The target is a bacterial acyl carrier protein, a small, acidic protein of the family that carries growing acyl chains between biosynthetic enzymes.

Target sequence: MDKQQIFNDVVGIIKDYVKDESKLENVSMETSILDDLKVNSARLVDIIIQFEDTFDIEIDDDDADNIRSIGDAVNYIAGRVGADQGAE

The starting design is a helical minibinder of 94 residues: SRRRAERRIAAKYIRRLSRFVVAMRDLLSPDVYRELRAMLRKAARRNRAGVPSGVVAGDIAAIIARGREVIRDPDFRETFDRIVRGYEEAMAAQ

Predicted complex (target, then binder):
């Protein structure tokens, strides 16, 4: 799966949890979900769940703790989707 | 089989509830936090041991009932309710 497509999907999921959509106009791999997009910790739990359902993966607590930026999510998902496909 | 699918659903939602309880730790008294964590650990152990799915569903129902009692923050309540709906819908599809 293409990292650009994963990036677009990740941003699409996060969009539903950002109050001020103008904050999404200039997002990048370095954009912090909590600090830059002002997503609160309860909403981050929802976002992680939506990542799991959208990409058909399970994200454990240690890995979820390491997802802070959009890039962290994209890189993690890219690695998991490739690994899951290879496991078959 | 239906039982294998129900065990997978239980494992998935026990994990989601556990992560949620950790995320709200600072909003809970230490005693309530420990209580919810113990309930979740028990449900997880029994599900892994192959205890009948109705028993594990009862464990999860008790966790949900307790969560509804102690979660007062509107944002956390909305997230909690969304997790519960997902569990109920997944179980109903079986």
């Amino acid at each position: 799966m293409d990292k650009q497509q994963i990036f677009n999907d990740v941003v699409g999921i996060i969009k539903d949890y950002v109050k001020d959509e103008s904050k999404l106009e200039n997002v990048s791999m370095e954009t912090s979900i909590l600090d830059d997009l002002k997503v609160n910790s309860a909403r981050l739990v929802d976002i992680i769940i939506q990542f799991e359902d959208t990409f058909d993966i399970e994200i454990d607590d240690d890995d979820a703790d390491n997802i802070r930026s959009i890039g962290d999510a994209v890189n993690y998902i890219a690695g998991r989707v490739g690994a899951d496909q290879g496991a078959e | 089989s239906r039982r294998r699918a129900e065990r997978r659903i239980a494992a998935k939602y026990i994990r989601r509830l556990s992560r949620f309880v950790v995320a709200m730790r600072d909003l809970l008294s230490p005693d309530v936090y420990r209580e919810l964590r113990a309930m979740l650990r028990k449900a997880a152990r029994r599900n892994r041991a192959g205890v009948p799915s109705g028993v594990v569903a009862g464990d999860i129902a008790a966790i949900i009932a307790r969560g509804r009692e102690v979660i007062r923050d509107p944002d956390f309540r909305e997230t909690f309710d969304r997790i519960v709906r997902g569990y109920e819908e997944a179980m109903a599809a079986q």

The site centers on the target helix running from Ser41 to Asp53, where the nonpolar Ala42, Val45 and Ile49 lie among the charged Arg43, Asp46, Glu52 and Asp53. It continues through a loop bearing Glu58 and Ile59 into a helical stretch at Asp61. The starting binder meets this surface with Arg15, Arg16 and Arg19 on helix 1 and with one face of helix 4, from Asp75 to Ile83. All structures and binding effects described here are computed, not measured. Each variant is made from the best design so far, called the parent, and compared with it.

The first variant combines Arg41Asp in binder helix 2 with Ala61Asp in helix 3, and predicted affinity rises. Neither position has a steady contact with the target before or after. Binder Asp75 gains a salt bridge to target Arg43, but the contacts do not show how either mutation would cause that. Both mutations are carried forward.

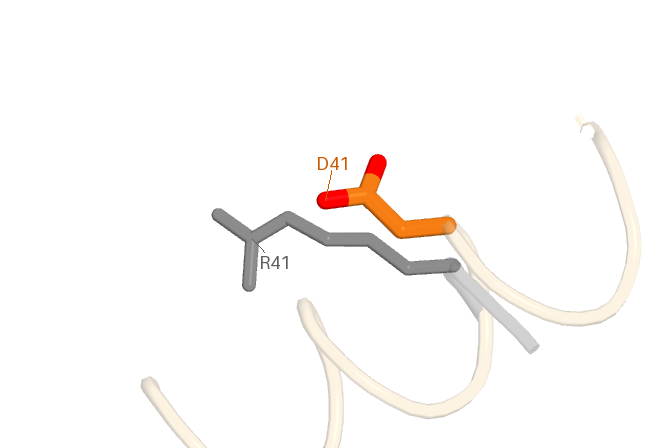
Arg41Asp is shown with the old side chain in gray and the new one in orange; target residues, blue in the close-ups, are too distant to appear here. Only one of the repeated predictions is pictured each time, with dashes for its possible hydrogen bonds; a bond that most other predictions lack is treated as absent in the text.

With Arg15His in helix 1 and Arg82Pro in helix 4, predicted affinity falls sharply, and the binder can no longer be placed reliably. In the parent, Arg15 forms salt bridges with target Glu52 and Glu58, and Arg82 forms one with target Asp46. Histidine is shorter and mostly neutral, while proline removes a charge and tends to break helices, so either could be responsible.

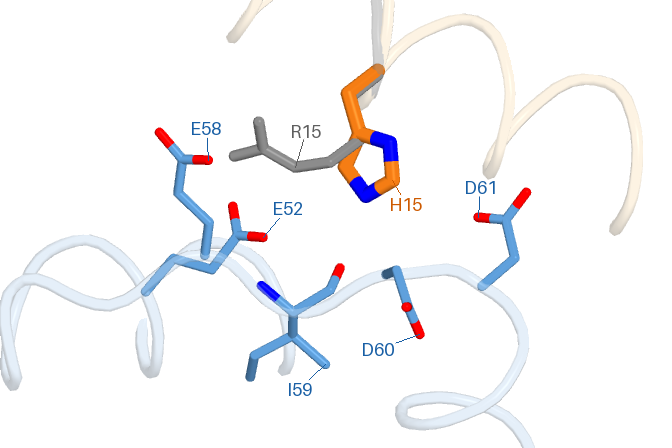
Arg15His is overlaid on the parent's pose, near target Glu52 and Glu58 through Asp61.

Thr79Asp and Arg82Trp, both in helix 4, greatly reduce predicted binding and leave the complex uncertain. The parent's Thr79 rests against target Val45 and Asp46, hydrogen bonding to Asp46 and to the backbone of Ala42. An aspartate here would probably repel Asp46, just as tryptophan removes that residue's salt bridge partner.

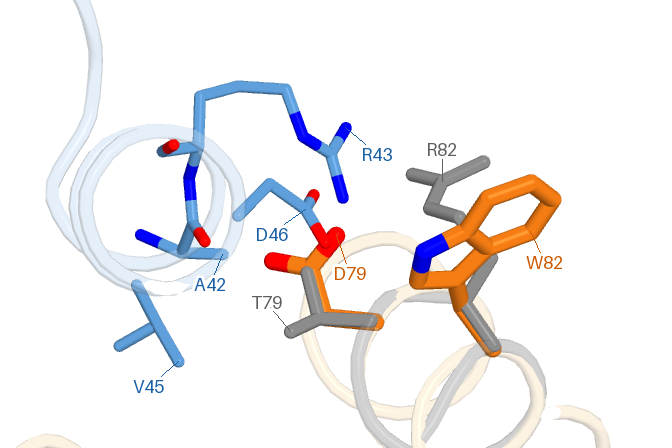
Thr79Asp and Arg82Trp are overlaid on the parent's pose, with target Ala42, Arg43, Val45 and Asp46.

Predicted affinity falls when helix 4 carries Glu78Asn and Arg82Ala. Binder Glu78 pairs with target Arg43 in the parent, and Arg82 with target Asp46, whereas neither replacement holds a steady contact. Losing these salt bridges appears to outweigh any relief of the repulsion between binder Arg82 and target Arg43.

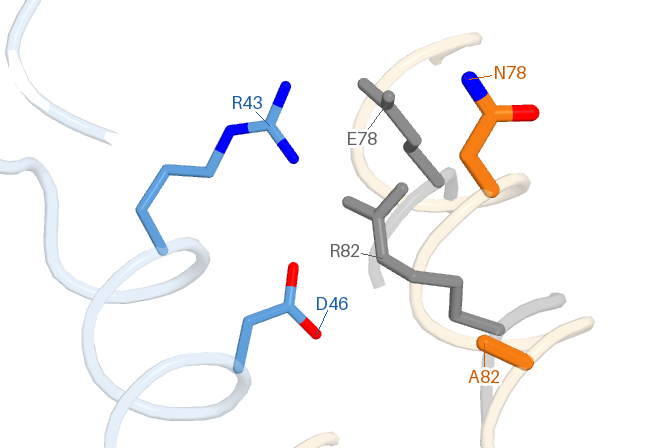
Glu78Asn and Arg82Ala appear beside target Arg43 and Asp46.

Arg48Ala, in binder helix 2, leaves predicted binding essentially unchanged. Neither side chain engages the target steadily, which fits the neutral result. The mutation is not kept.

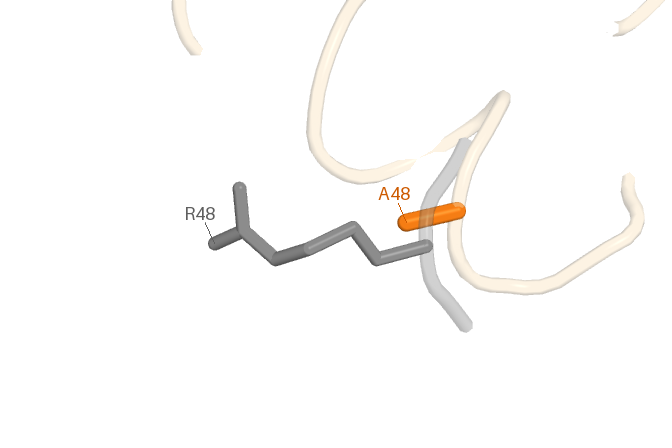
Arg48Ala is shown with no target residue near enough to draw.

Pairing Arg15Ile in helix 1 with Phe76Tyr in helix 4 reduces predicted binding. Isoleucine gives up the salt bridges to target Glu52 and Glu58 and only grazes target Asp61. Tyrosine lies against target Ala42 as phenylalanine does, but binder Asp75 loses its hydrogen bond to target Asn40, and Thr79 loses its hold on target Ala42 and Val45. The missing salt bridges are a plausible cause, though the loosening along helix 4 may also count.

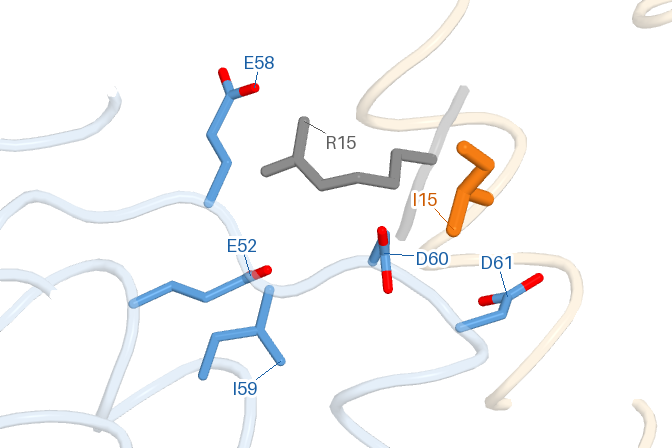
Arg15Ile is shown with target Glu52, Glu58, Ile59, Asp60 and Asp61.

Arg19Ile in helix 1 and Thr79Arg in helix 4 bring a large fall in predicted affinity, with no dependable binding arrangement. The parent's Arg19 forms salt bridges to target Glu52 and Asp61 and a hydrogen bond to the backbone of target Ile59, none of which an isoleucine side chain can make. At position 79, arginine may be too long for the space threonine fills. This variant alone cannot separate the two effects.

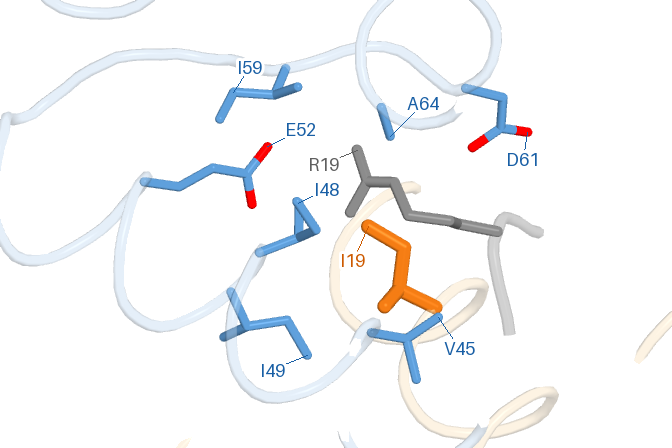
Arg19Ile is shown among target residues including Val45, Glu52, Ile59, Asp61 and Ala64.

For Arg16Lys in helix 1 with Phe76Ser in helix 4, predicted binding is greatly reduced, and the binder's position becomes uncertain. Arg16 normally lies across target Ile49 while pairing with target Glu52 and Asp53, and Phe76 covers target Ala42. Lysine keeps the charge but lacks the broad guanidinium group suited to bridging carboxylates, and serine offers little nonpolar surface. Either loss could matter.

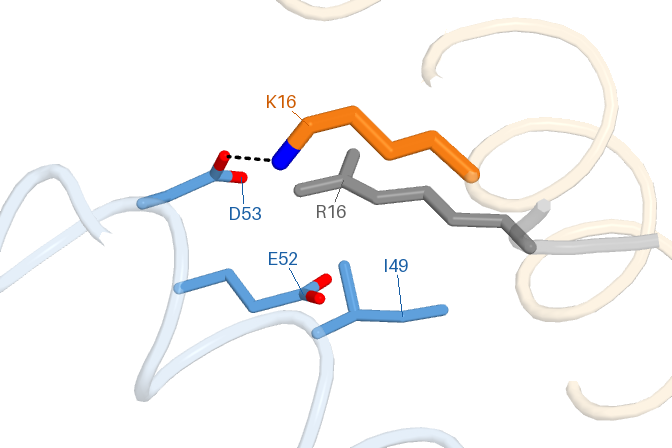
Arg16Lys appears with target Ile49, Glu52 and Asp53.

The next variant joins Ser18Ala in helix 1 to Thr79Asp, and predicted affinity falls steeply. No reliable complex emerges. Ser18 only brushes target Asp61 in the parent, so suspicion rests on placing a carboxylate beside target Asp46, a feature of both variants containing Thr79Asp.

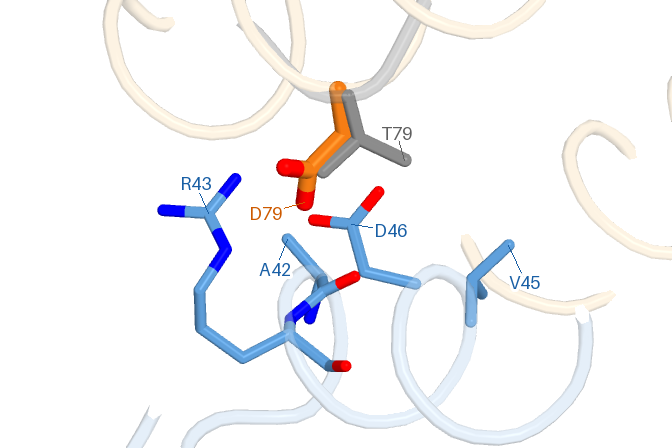
Thr79Asp is superimposed on the parent's pose, beside target Ala42, Arg43, Val45 and Asp46.

Mutating neighbors in helix 1, Arg15Ile and Arg16Asp, strongly reduces predicted binding and leaves the docking unresolved. Together they remove the arginines' salt bridges to target Glu52, Asp53 and Glu58. The new aspartate would also face this acidic patch and probably be repelled.

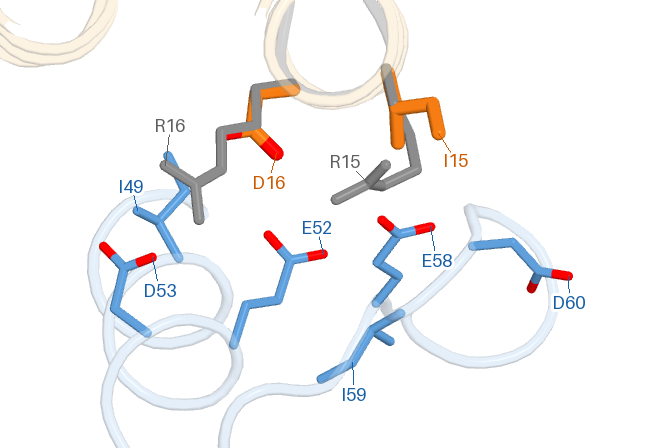
Arg15Ile and Arg16Asp are overlaid on the parent's pose, near target Ile49, Glu52, Asp53 and Glu58.

With Glu88Arg alone, in helix 4, predicted affinity rises. Neither residue has a steady partner on the target, so direct contacts do not explain the gain. Longer-range attraction to the acidic target is possible, although the first variant gained while shifting the charge the other way. Glu88Arg joins Arg41Asp and Ala61Asp in the parent.

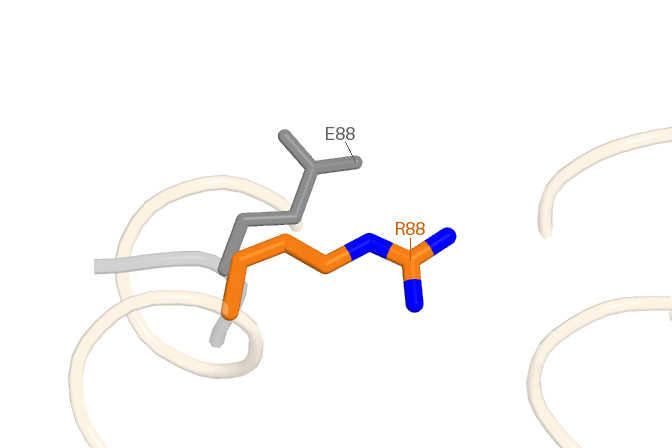
Glu88Arg is shown with no target residue within drawing range.

Thr79Arg by itself sharply lowers predicted affinity, and the binder has no trustworthy placement. In this parent, Thr79 hydrogen bonds to target Arg43 as well as Asp46 and the Ala42 backbone, while fitting against Val45. Since variants with either charge here fare badly, the position probably depends on threonine's small size and hydroxyl group. This mutation could also account for the earlier result with Arg19Ile.

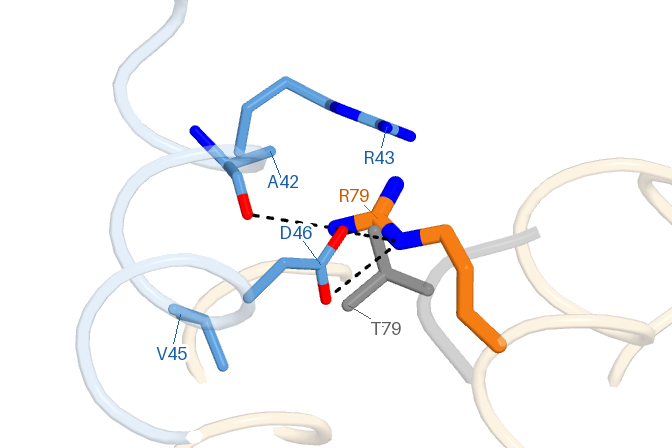
Thr79Arg is shown with target Ala42, Arg43, Val45 and Asp46.

Another single mutation, Arg16Val in helix 1, greatly reduces predicted binding and yields no well-defined complex. Valine is nonpolar, which might suit target Ile49, but it is short and cannot pair with target Glu52 or Asp53. Arginine's combination of reach and charge seems central here.

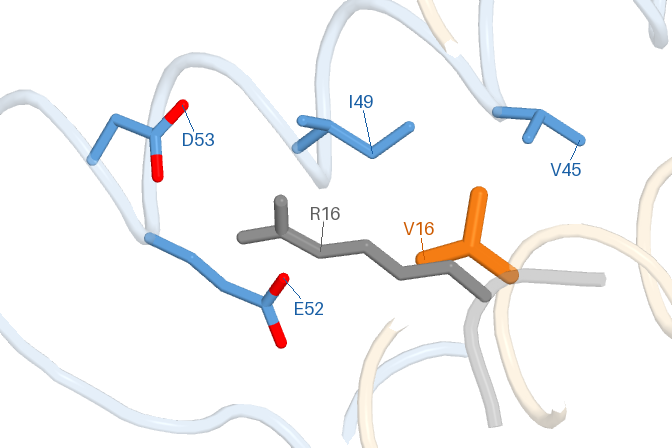
Arg16Val appears near target Val45, Ile49, Glu52 and Asp53.

When Arg19Ile is combined with Arg85Ala in helix 4, predicted affinity rises substantially. In the current parent, Arg19 retains only its salt bridge to target Asp61, and isoleucine trades this for close contact with target Asp61 and Ala64. Binder Arg15 now lies against target Ile59 and hydrogen bonds to its backbone, while Ser18 settles against target Asp61. Position 85 has no steady contact in either form, so a closer fit of helix 1 around Ile19 is the likelier explanation, though neither mutation is tested alone. Both pass into the parent.

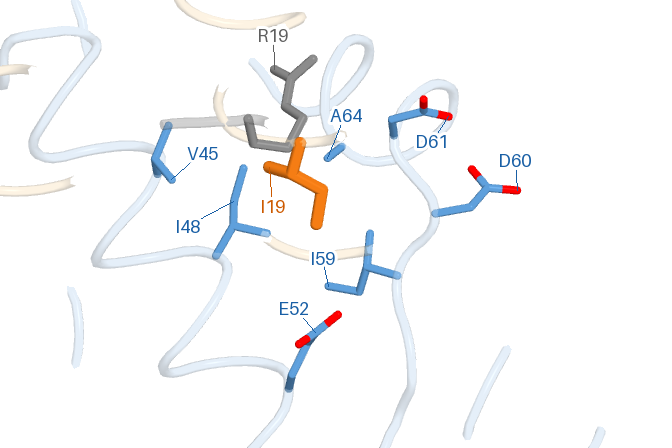
Arg19Ile is shown with target residues including Ile48, Glu52, Ile59, Asp61 and Ala64.

Phe20Leu in helix 1 together with Phe76Tyr leaves predicted affinity about level. Leucine preserves the contact with target Val45, and tyrosine keeps those with target Ser41 and Ala42 while adding a hydrogen bond to Ser41. Binder Lys12 also gains a salt bridge to target Asp53. The new polar contacts may merely replace interactions with water, and the parent is retained.

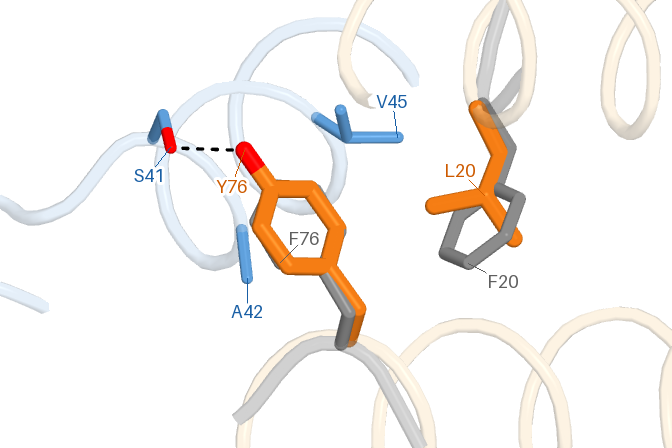
Phe20Leu and Phe76Tyr appear with target Ser41, Ala42 and Val45.

Ile19Leu in helix 1 and Arg37His in helix 2 reduce predicted binding. Leucine still touches target Asp61 but exchanges Ala64 for Val45 and Ile48, and the recently gained contacts of binder Arg15 and Ser18 disappear. Histidine also loses the salt bridge that Arg37 makes to target Asp61. The cost could come from side-chain shape, lost charge or both.

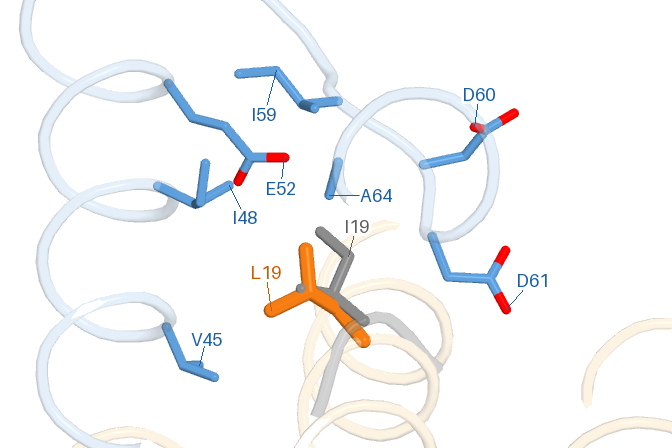
Ile19Leu is shown among target residues including Val45, Ile48, Ile59, Asp61 and Ala64.

With Lys12Arg in helix 1 and Thr79Arg, predicted affinity falls steeply, and the binding geometry is uncertain. Lys12 makes only glancing contact with target Asp53 in the parent. Disruption of the threonine's hydrogen bonds and snug fit is the probable cause, given the effect of Thr79Arg alone.

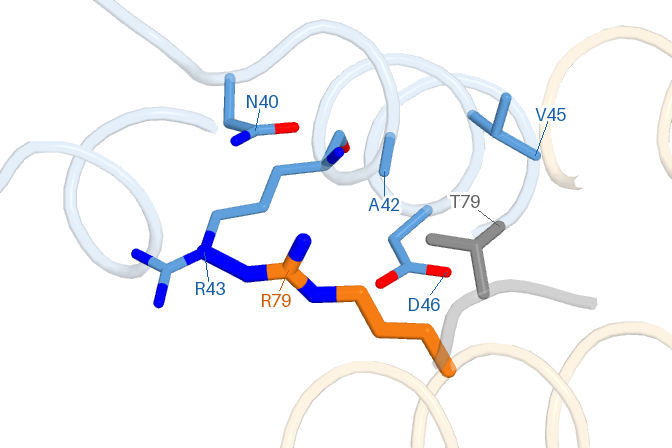
Thr79Arg appears beside target Asn40, Ala42, Arg43, Val45 and Asp46.

The best design overall carries Arg19Ile, Arg41Asp, Ala61Asp, Arg85Ala and Glu88Arg. Its predicted binding is greatly improved over the start, and its interface is modelled with confidence.

Final sequence: SRRRAERRIAAKYIRRLSIFVVAMRDLLSPDVYRELRAMLDKAARRNRAGVPSGVVAGDIDAIIARGREVIRDPDFRETFDRIVAGYREAMAAQ

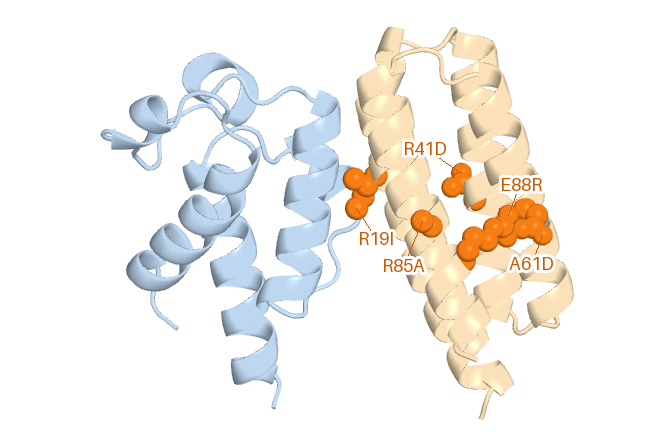
The final complex is shown with the target in pale blue, the binder in pale orange and the side chains that differ from the start as orange spheres.

Against this target, the predictions favor a binder anchored by two helices. On helix 1, they favor arginines at positions 15 and 16 to engage target Glu52, Asp53 and Glu58 and to cover Ile49. At position 19, isoleucine against target Asp61 and Ala64 appears preferable to arginine or leucine, though that evidence comes from paired mutations. Binder Arg25 and Arg37 add salt bridges to target Asp65 and Asp61, respectively.

On helix 4, the predictions favor a small, hydrogen-bonding threonine at position 79, flanked by Asp75 and Glu78 facing target Arg43 and by Arg82 facing target Asp46. Nonpolar surface at binder positions 20, 76 and 83 covers target Val45, Ala42 and Ile49, with leucine at 20 and tyrosine at 76 tolerated together. The changes to avoid are a charged or bulky residue at 79, loss of the arginines at 15 and 16, and removal of the helix 4 salt bridges. Positions outside the interface can also improve predicted binding, but they follow no simple rule of net charge.